# Designing a minibinder for an ANTAR domain-containing protein

The binder covers a mostly helical surface of an ANTAR domain-containing protein from Pedococcus sp. 5OH_020, where leucine, valine and alanine lie among charged side chains, with a short loop at one end.

Target sequence: MDPKEHRTEELTDEVLADEITLLGELMASAAAAGRPLTQAEVDQALGLADRADDVRERLDEHAVVERATGYIAETRGLDMSQARSVLRAAAAEAGVAEVDAAREVLKGPSLASREPRE

Starting binder, 69 residues forming two helices: SSSSRRERYVREQIESIREFGQEEIDKAEELMKRNPGRPEIQRQLELAIEKIREAVREQVEEIRRRAAQ

Structure prediction before any mutation:
């Protein structure tokens, strides 16, 4: 029922503007009423929910890269800076992201080098 | 020796993880400075910082666990 009378004017931008309108209403309501925002409201207003999940994902990926770098350094007798250069070169040659190259390194030693003197 | 070198690699991995986490914590603290007098925003940012610290601890423990013999 309601879907027909509402869609004409109010809902045209509702989906697209939902995010912006919601943020503005939450901030104005909290200021006017003097009430505390819920954790979800604060997360939404600042984008912190997305930022926190993004940070965890990026941290997990960074850890994979660091572990692969350590593996290369240990197996090839390099320092960590040199090992990072090896990893970056491998990613560039394969045309993949650095974390993807790191995952390949950690899958097994089939790509490990034995030359201690590069 | 090789044992000492492995310990140094592990420490460098851990330090890199902690630096990553600290950079994100610094961003959250900067947002706190921009929102003075907003206790709910302050509380939310403190909770985000704690989540980042927990994630760092988890990754440090994982690195140490994998480095163990």
């Amino acid at each position: 029922m309601d879907p027909k009378e509402h869609r004409t004017e109010e809902l045209t931008d509702e989906v697209l503007a939902d995010e912006i309108t919601l943020l503005g209403e939450l901030m104005a309501s909290a200021a006017a009423a003097g009430r505390p925002l819920t954790q979800a409201e604060v997360d939404q207003a600042l984008g912190l929910a997305d930022r926190a999940d993004d940070v965890r994902e990026r941290l997990d990926e960074h850890a994979v890269v660091e572990r692969a770098t350590g593996y290369i350094a240990e197996t090839r007798g390099l320092d960590m800076s040199q090992a990072r250069s090896v990893l970056r070169a491998a990613a560039a040659e394969a045309g993949v992201a650095e974390v993807d190259a790191a995952r390949e390194v950690l899958k097994g030693p089939s790509l490990a080098s034995r030359e201690p003197r590069e | 020796s090789s044992s000492s070198r492995r310990e140094r690699y592990v420490r460098e991995q851990i330090e890199s993880i902690r630096e990553f986490g600290q950079e994100e914590i610094d961003k959250a603290e900067e947002l706190m400075k921009r929102n003075p007098g907003r206790p709910e925003i302050q509380r939310q940012l403190e909770l985000a910082i704690e989540k980042i610290r927990e994630a760092v601890r988890e990754q440090v423990e994982e690195i140490r666990r994998r480095a163990a013999q």

Every structure and binding effect described here comes from computational prediction, and none was measured. Substitutions always refer to the binder. Each candidate is made from the reference, the best design so far, and compared with it.

1. What does Y9N/P39E/A48V do to the starting design? It ranks higher and becomes the reference. On helix 1, N9 keeps a hydrogen bond to the target's L78 backbone and contact with M80, but gives up A73 and E74. On helix 2, the larger V48 reaches target A52, while position 39 stays off the interface. The new nonpolar contact may help, though no substitution can be credited alone.

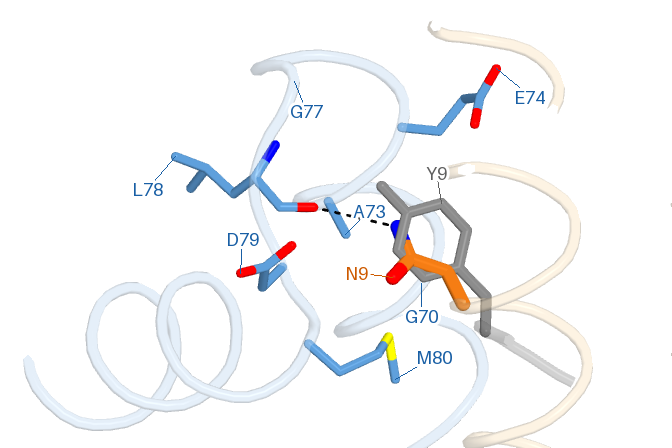
Y9N near target L78 and M80, with the old side chain in gray, the new one in orange and target residues in blue. Dashes in these pictures mark polar contacts in a single prediction; the text goes by what most predictions agree on, which may be fewer bonds.

2. How does E24N/Q44N/E58K fare? Computed binding goes down sharply. Binder E24 on helix 1 loses target V55 and its salt bridge to R58. On helix 2, position 44 leaves target L48, and the charge reversal at 58 ends a salt bridge to target R56. Losing both arginine pairings is a plausible cause.

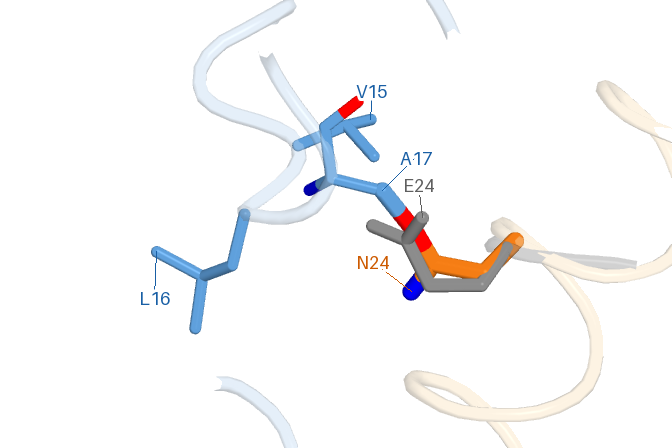
E24N with target V15, L16 and A17, the old binder overlaid on the new pose.

3. What comes of F20M/E24I/I41V? It scores below the reference. On helix 1, M20 still meets target L59 and H62, and I24 still meets target V55, but neither engages target R58. The shorter V41 also loses target L48. Nonpolar character alone seems a poor replacement for the ring and the acid.

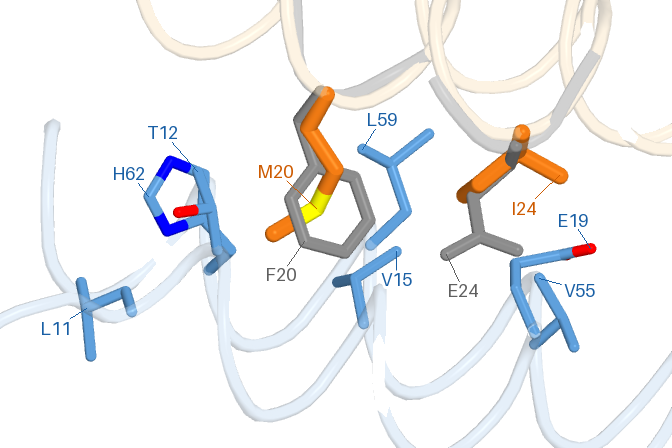
F20M/E24I with target residues including V55, L59 and H62, the old binder overlaid on the new pose.

4. Does Q59N, on helix 2, make a difference? It is predicted to stabilize the complex and is carried forward. The shorter amide keeps its hydrogen bond to target D60 and its contact with A63, while losing a bond to target R67. The binder settles differently, but the contacts do not explain the gain.

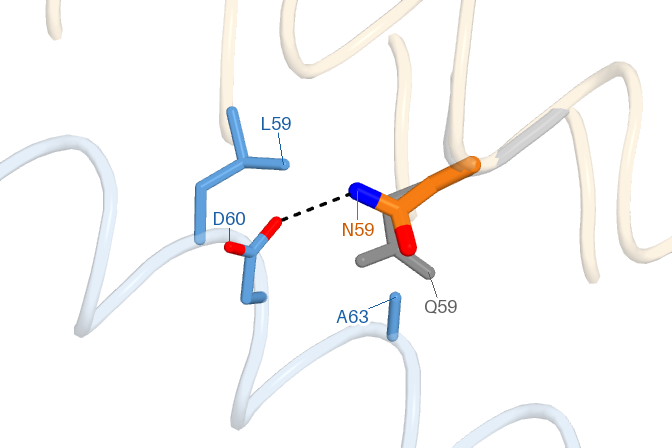
Q59N with target L59, D60 and A63, the old binder overlaid on the new pose.

5. Where does S16T/R38T land? It ranks far lower. On helix 1, T16 retains a hydroxyl yet lacks serine's hydrogen bonds to target H62 and E66, perhaps because its methyl group constrains the geometry. In the binder's loop, position 38 trades a salt bridge with target E25 for a hydrogen bond to target E41. Either change could be responsible.

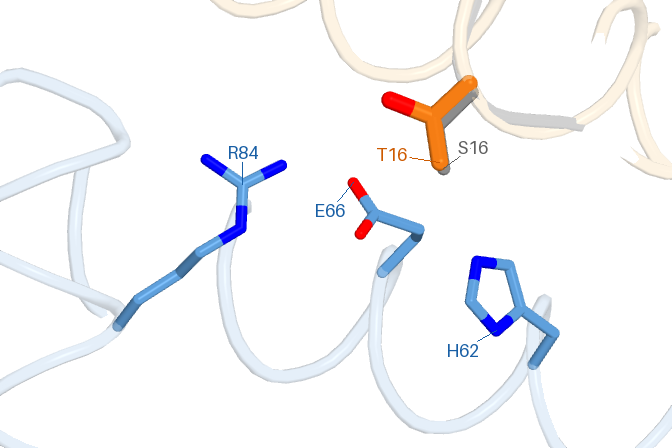
S16T with target H62, E66 and R84, the old binder overlaid on the new pose.

6. What about S2P, at the start of helix 1? The ranking is essentially unchanged, and the reference stays. Neither residue makes lasting contact with the target, and proline is generally tolerated in a helix's first turn.

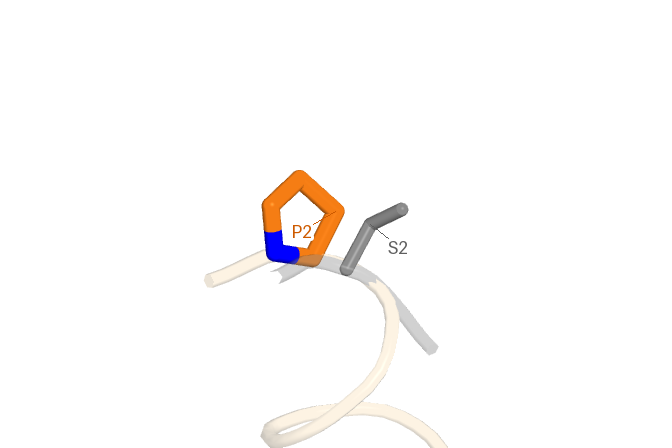
S2P, with no target residue near enough to draw.

7. How does E58D affect the complex? Computed binding holds level, and the substitution is not kept. Aspartate is shorter than glutamate but still forms the salt bridge to target R56, suggesting that charge matters more than reach here.

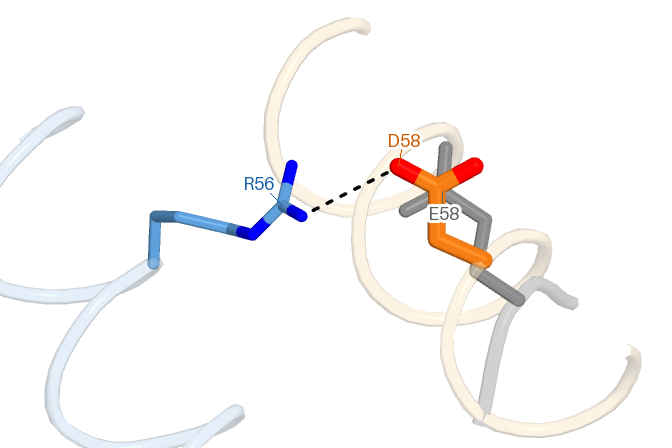
E58D beside target R56.

8. What follows from E12L/F20L, both on helix 1? The candidate underperforms by a wide margin in silico. L12 only grazes target M80, against which glutamate rests. L20 keeps target L59 and H62 but loses R58, and binder N9 loses its bond to the target backbone. A broad ring probably spans this patch better than leucine, though that substitution is not isolated.

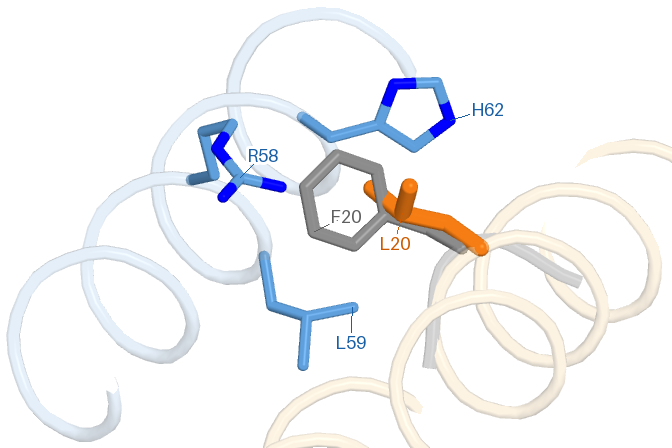
F20L with target R58, L59 and H62, the old binder overlaid on the new pose.

9. And A55G/I63V, both on helix 2? This pair scores above the reference and replaces it. G55 largely withdraws from target R56 and L59, V63 stays against target R67, and binder N59 gains a hydrogen bond to that arginine. Glycine usually costs helix stability, but the smaller residues may let the helix seat more comfortably.

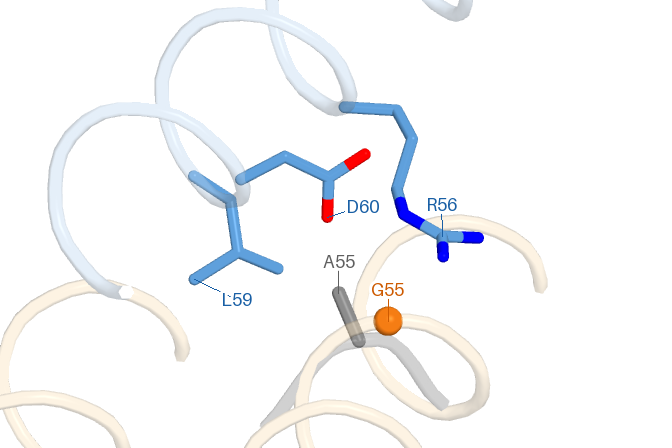
A55G beside target R56, L59 and D60.

10. What is the effect of E24A/R43N? It is predicted to destabilize the complex. A24 cannot form the salt bridge to target R58 and hardly reaches V55, while position 43 on helix 2 has no steady partner either way. New contacts from binder L31 and R38 apparently do not make up for the missing glutamate.

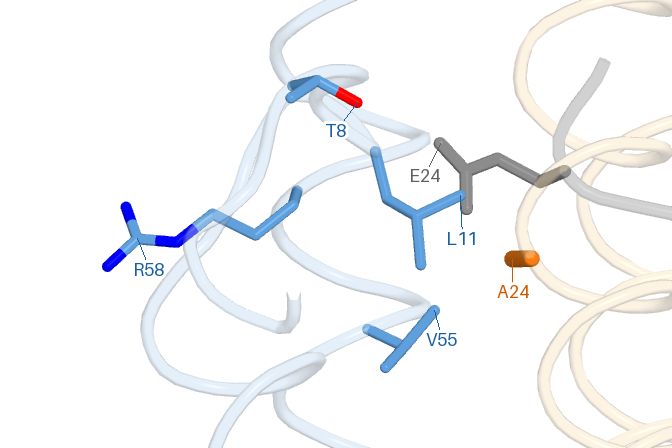
E24A with target T8, L11, V55 and R58.

11. How does E58D behave in the present reference? It ranks about the same and is again set aside. The salt bridge to target R56 persists. Binder L31 picks up target I20, and binder N59 loses its bond to target R67, with no evident net cost.

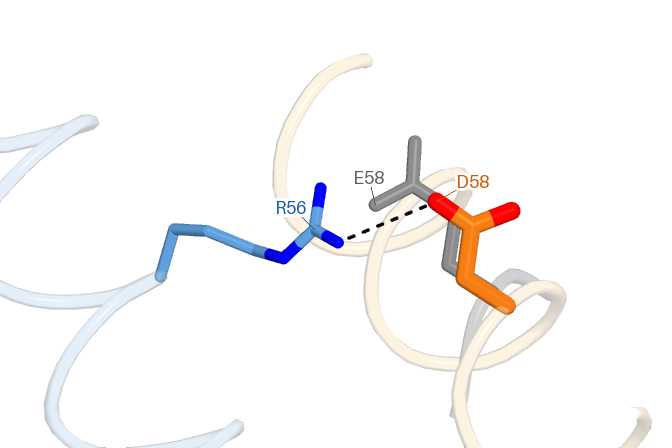
E58D next to target R56.

12. What happens with S16K/R66G? Computed binding goes down. K16 retains a backbone-mediated hydrogen bond with target H62 but loses the bond to target E66, despite their opposite charges. Binder N9 and N59 lose hydrogen bonds too. Near the end of helix 2, G66 removes a positive charge beside target R67, but any relief from repulsion appears to be outweighed.

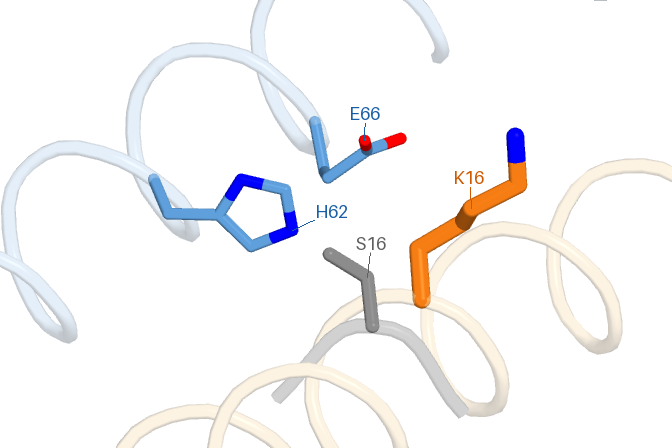
S16K beside target H62 and E66.

13. How does R43E/N59T/E62I, all on helix 2, compare? It scores far below the reference. The binder cannot be placed reliably, so its new contacts are unknown. In the reference, N59 bonds to target D60 and R67, and E62 lies against that arginine. Putting branched side chains into this polar cluster may be what hurts.

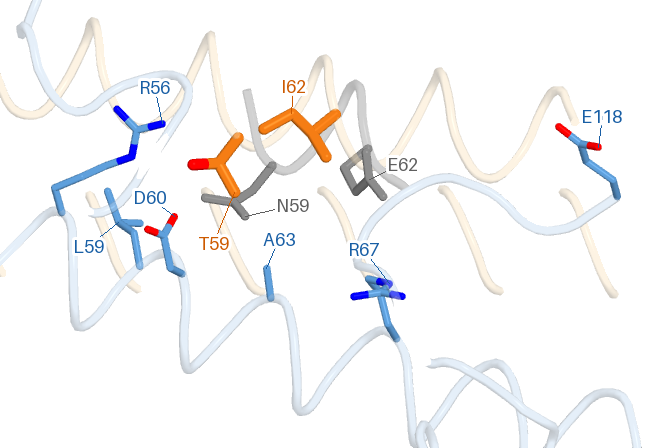
N59T/E62I with target residues including D60, A63 and R67.

14. What does F20Y/I52G bring? The candidate ranks lower. Y20 preserves the ring's contacts with target R58, L59 and H62, whereas G52 on helix 2 gives up most of isoleucine's contact with target V55. That lost nonpolar bulk is the likelier cause, although tyrosine's hydroxyl could contribute.

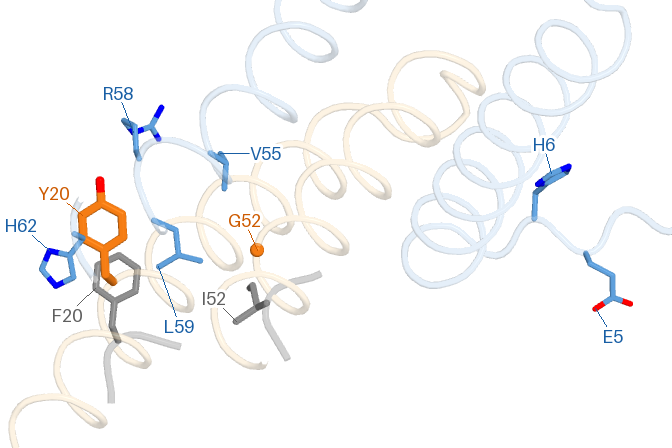
F20Y/I52G with target residues including V55, R58, L59 and H62.

15. Does V63Q change the picture? It is predicted to destabilize the complex greatly. Q63 adds a hydrogen bond to target R67, but binder N59 loses its bond to that arginine and binder E62 loses contact with it. The N59 bond also disappears harmlessly in candidate 11, so a poor fit of the longer, polar side chain seems a better explanation.

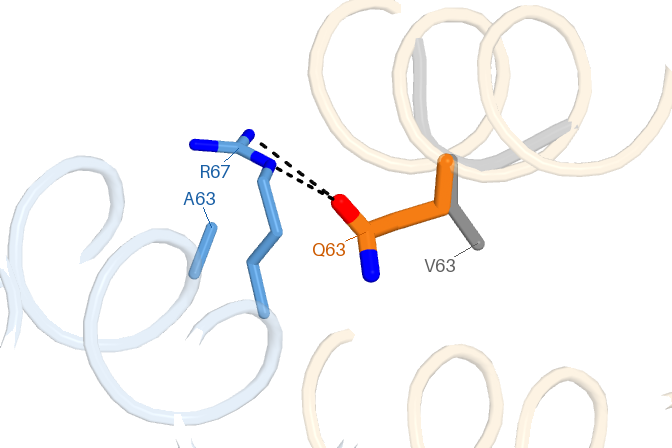
V63Q with target A63 and R67, the old binder overlaid on the new pose.

16. How does S16Y perform? Computed binding drops steeply. Tyrosine lies against target H62 and E66 and still hydrogen bonds to the histidine, but no longer to the glutamate. As a lone substitution, it suggests that this site favors a small hydroxyl side chain able to bond with both.

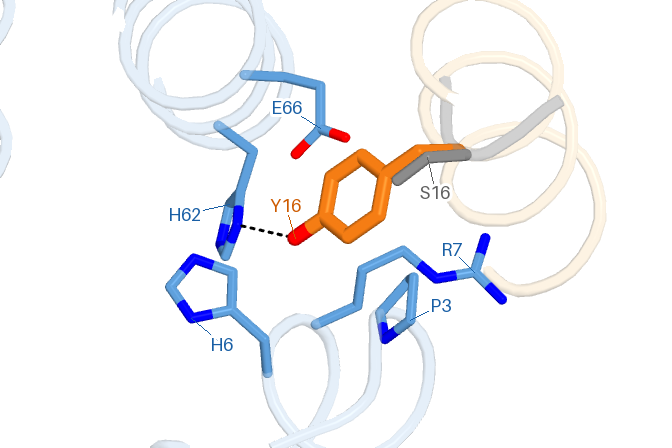
S16Y with target residues including H62 and E66.

17. What results from S16E/E23Y/L31F, all on helix 1? It underperforms in silico. E16 puts a negative charge beside target E66 in place of serine's hydrogen bond, the same bond that the other replacements at 16 lose. Y23 makes no lasting contact and F31 only brushes target L48, so position 16 is the main suspect.

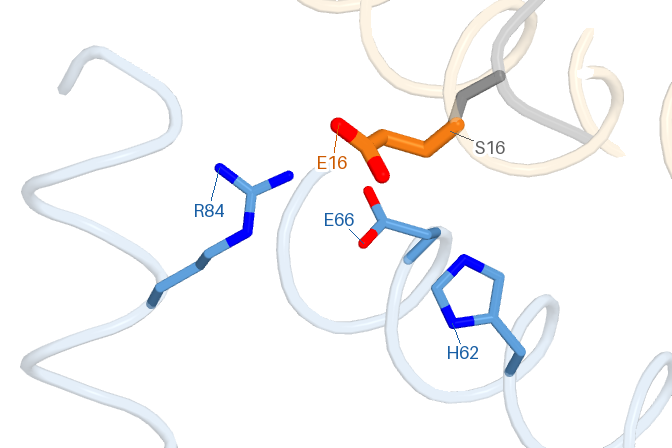
S16E beside target H62, E66 and R84.

18. What does the charge reversal E19R do? It scores on a par with the reference and is not adopted. The binder moves, but this helix 1 position has no steady target partner with either charge, which probably explains the tolerance.

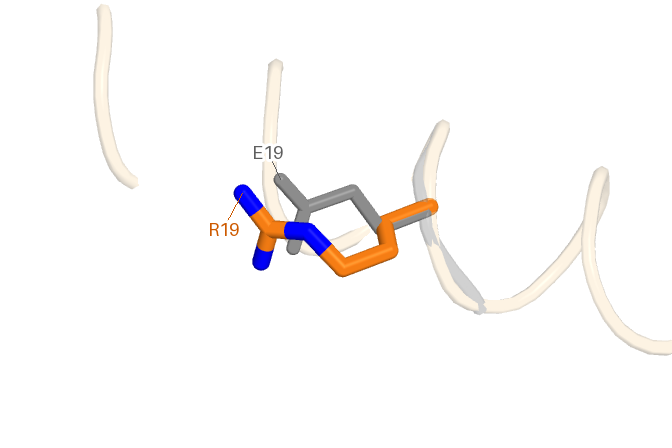
E19R, the old binder overlaid on the new pose, with no target residue near enough to draw.

19. Where does F20N/G55E/E62I rank? It ranks lower. N20 retains target H62 but loses R58 and L59. E55 reaches target L59 while bringing its negative charge close to target D60, and I62 stays against target R67. Binder K51 also loses its salt bridge to target D53. Both reduced coverage and repulsion may contribute.

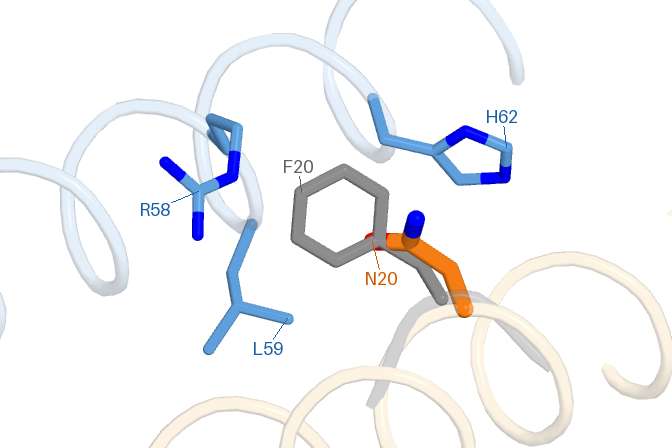
F20N with target R58, L59 and H62, the old binder overlaid on the new pose.

The best design overall is candidate 9, which carries Y9N/P39E/A48V/A55G/Q59N/I63V. It ranks far higher than the start, and its interface is predicted with confidence.

Final sequence: SSSSRRERNVREQIESIREFGQEEIDKAEELMKRNPGREEIQRQLELVIEKIREGVRENVEEVRRRAAQ

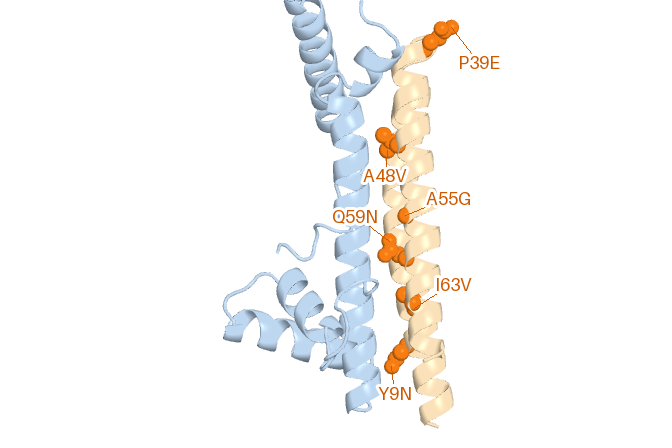
The final complex, with the target in pale blue, the binder in pale orange and side chains that differ from the start as orange spheres.

On binder helix 1, the predictions favor serine at 16, bonding to target H62 and E66; phenylalanine at 20, across target R58, L59 and H62; and glutamate at 24, paired with target R58. The evidence for 20 and 24 comes from combined substitutions. Asparagine suffices at 9 to bond with the target's loop backbone.

On helix 2, they favor nonpolar side chains at 48 and 52 against target A52 and V55, either acid at 58 for target R56, and a short amide at 59 for target D60. Compact residues at 55 and 63 do well together. The predictions argue against enlarging 16, removing the ring at 20, dropping the acids that face the target's arginines, placing acids beside target D60 or E66, and putting a long polar side chain at 63.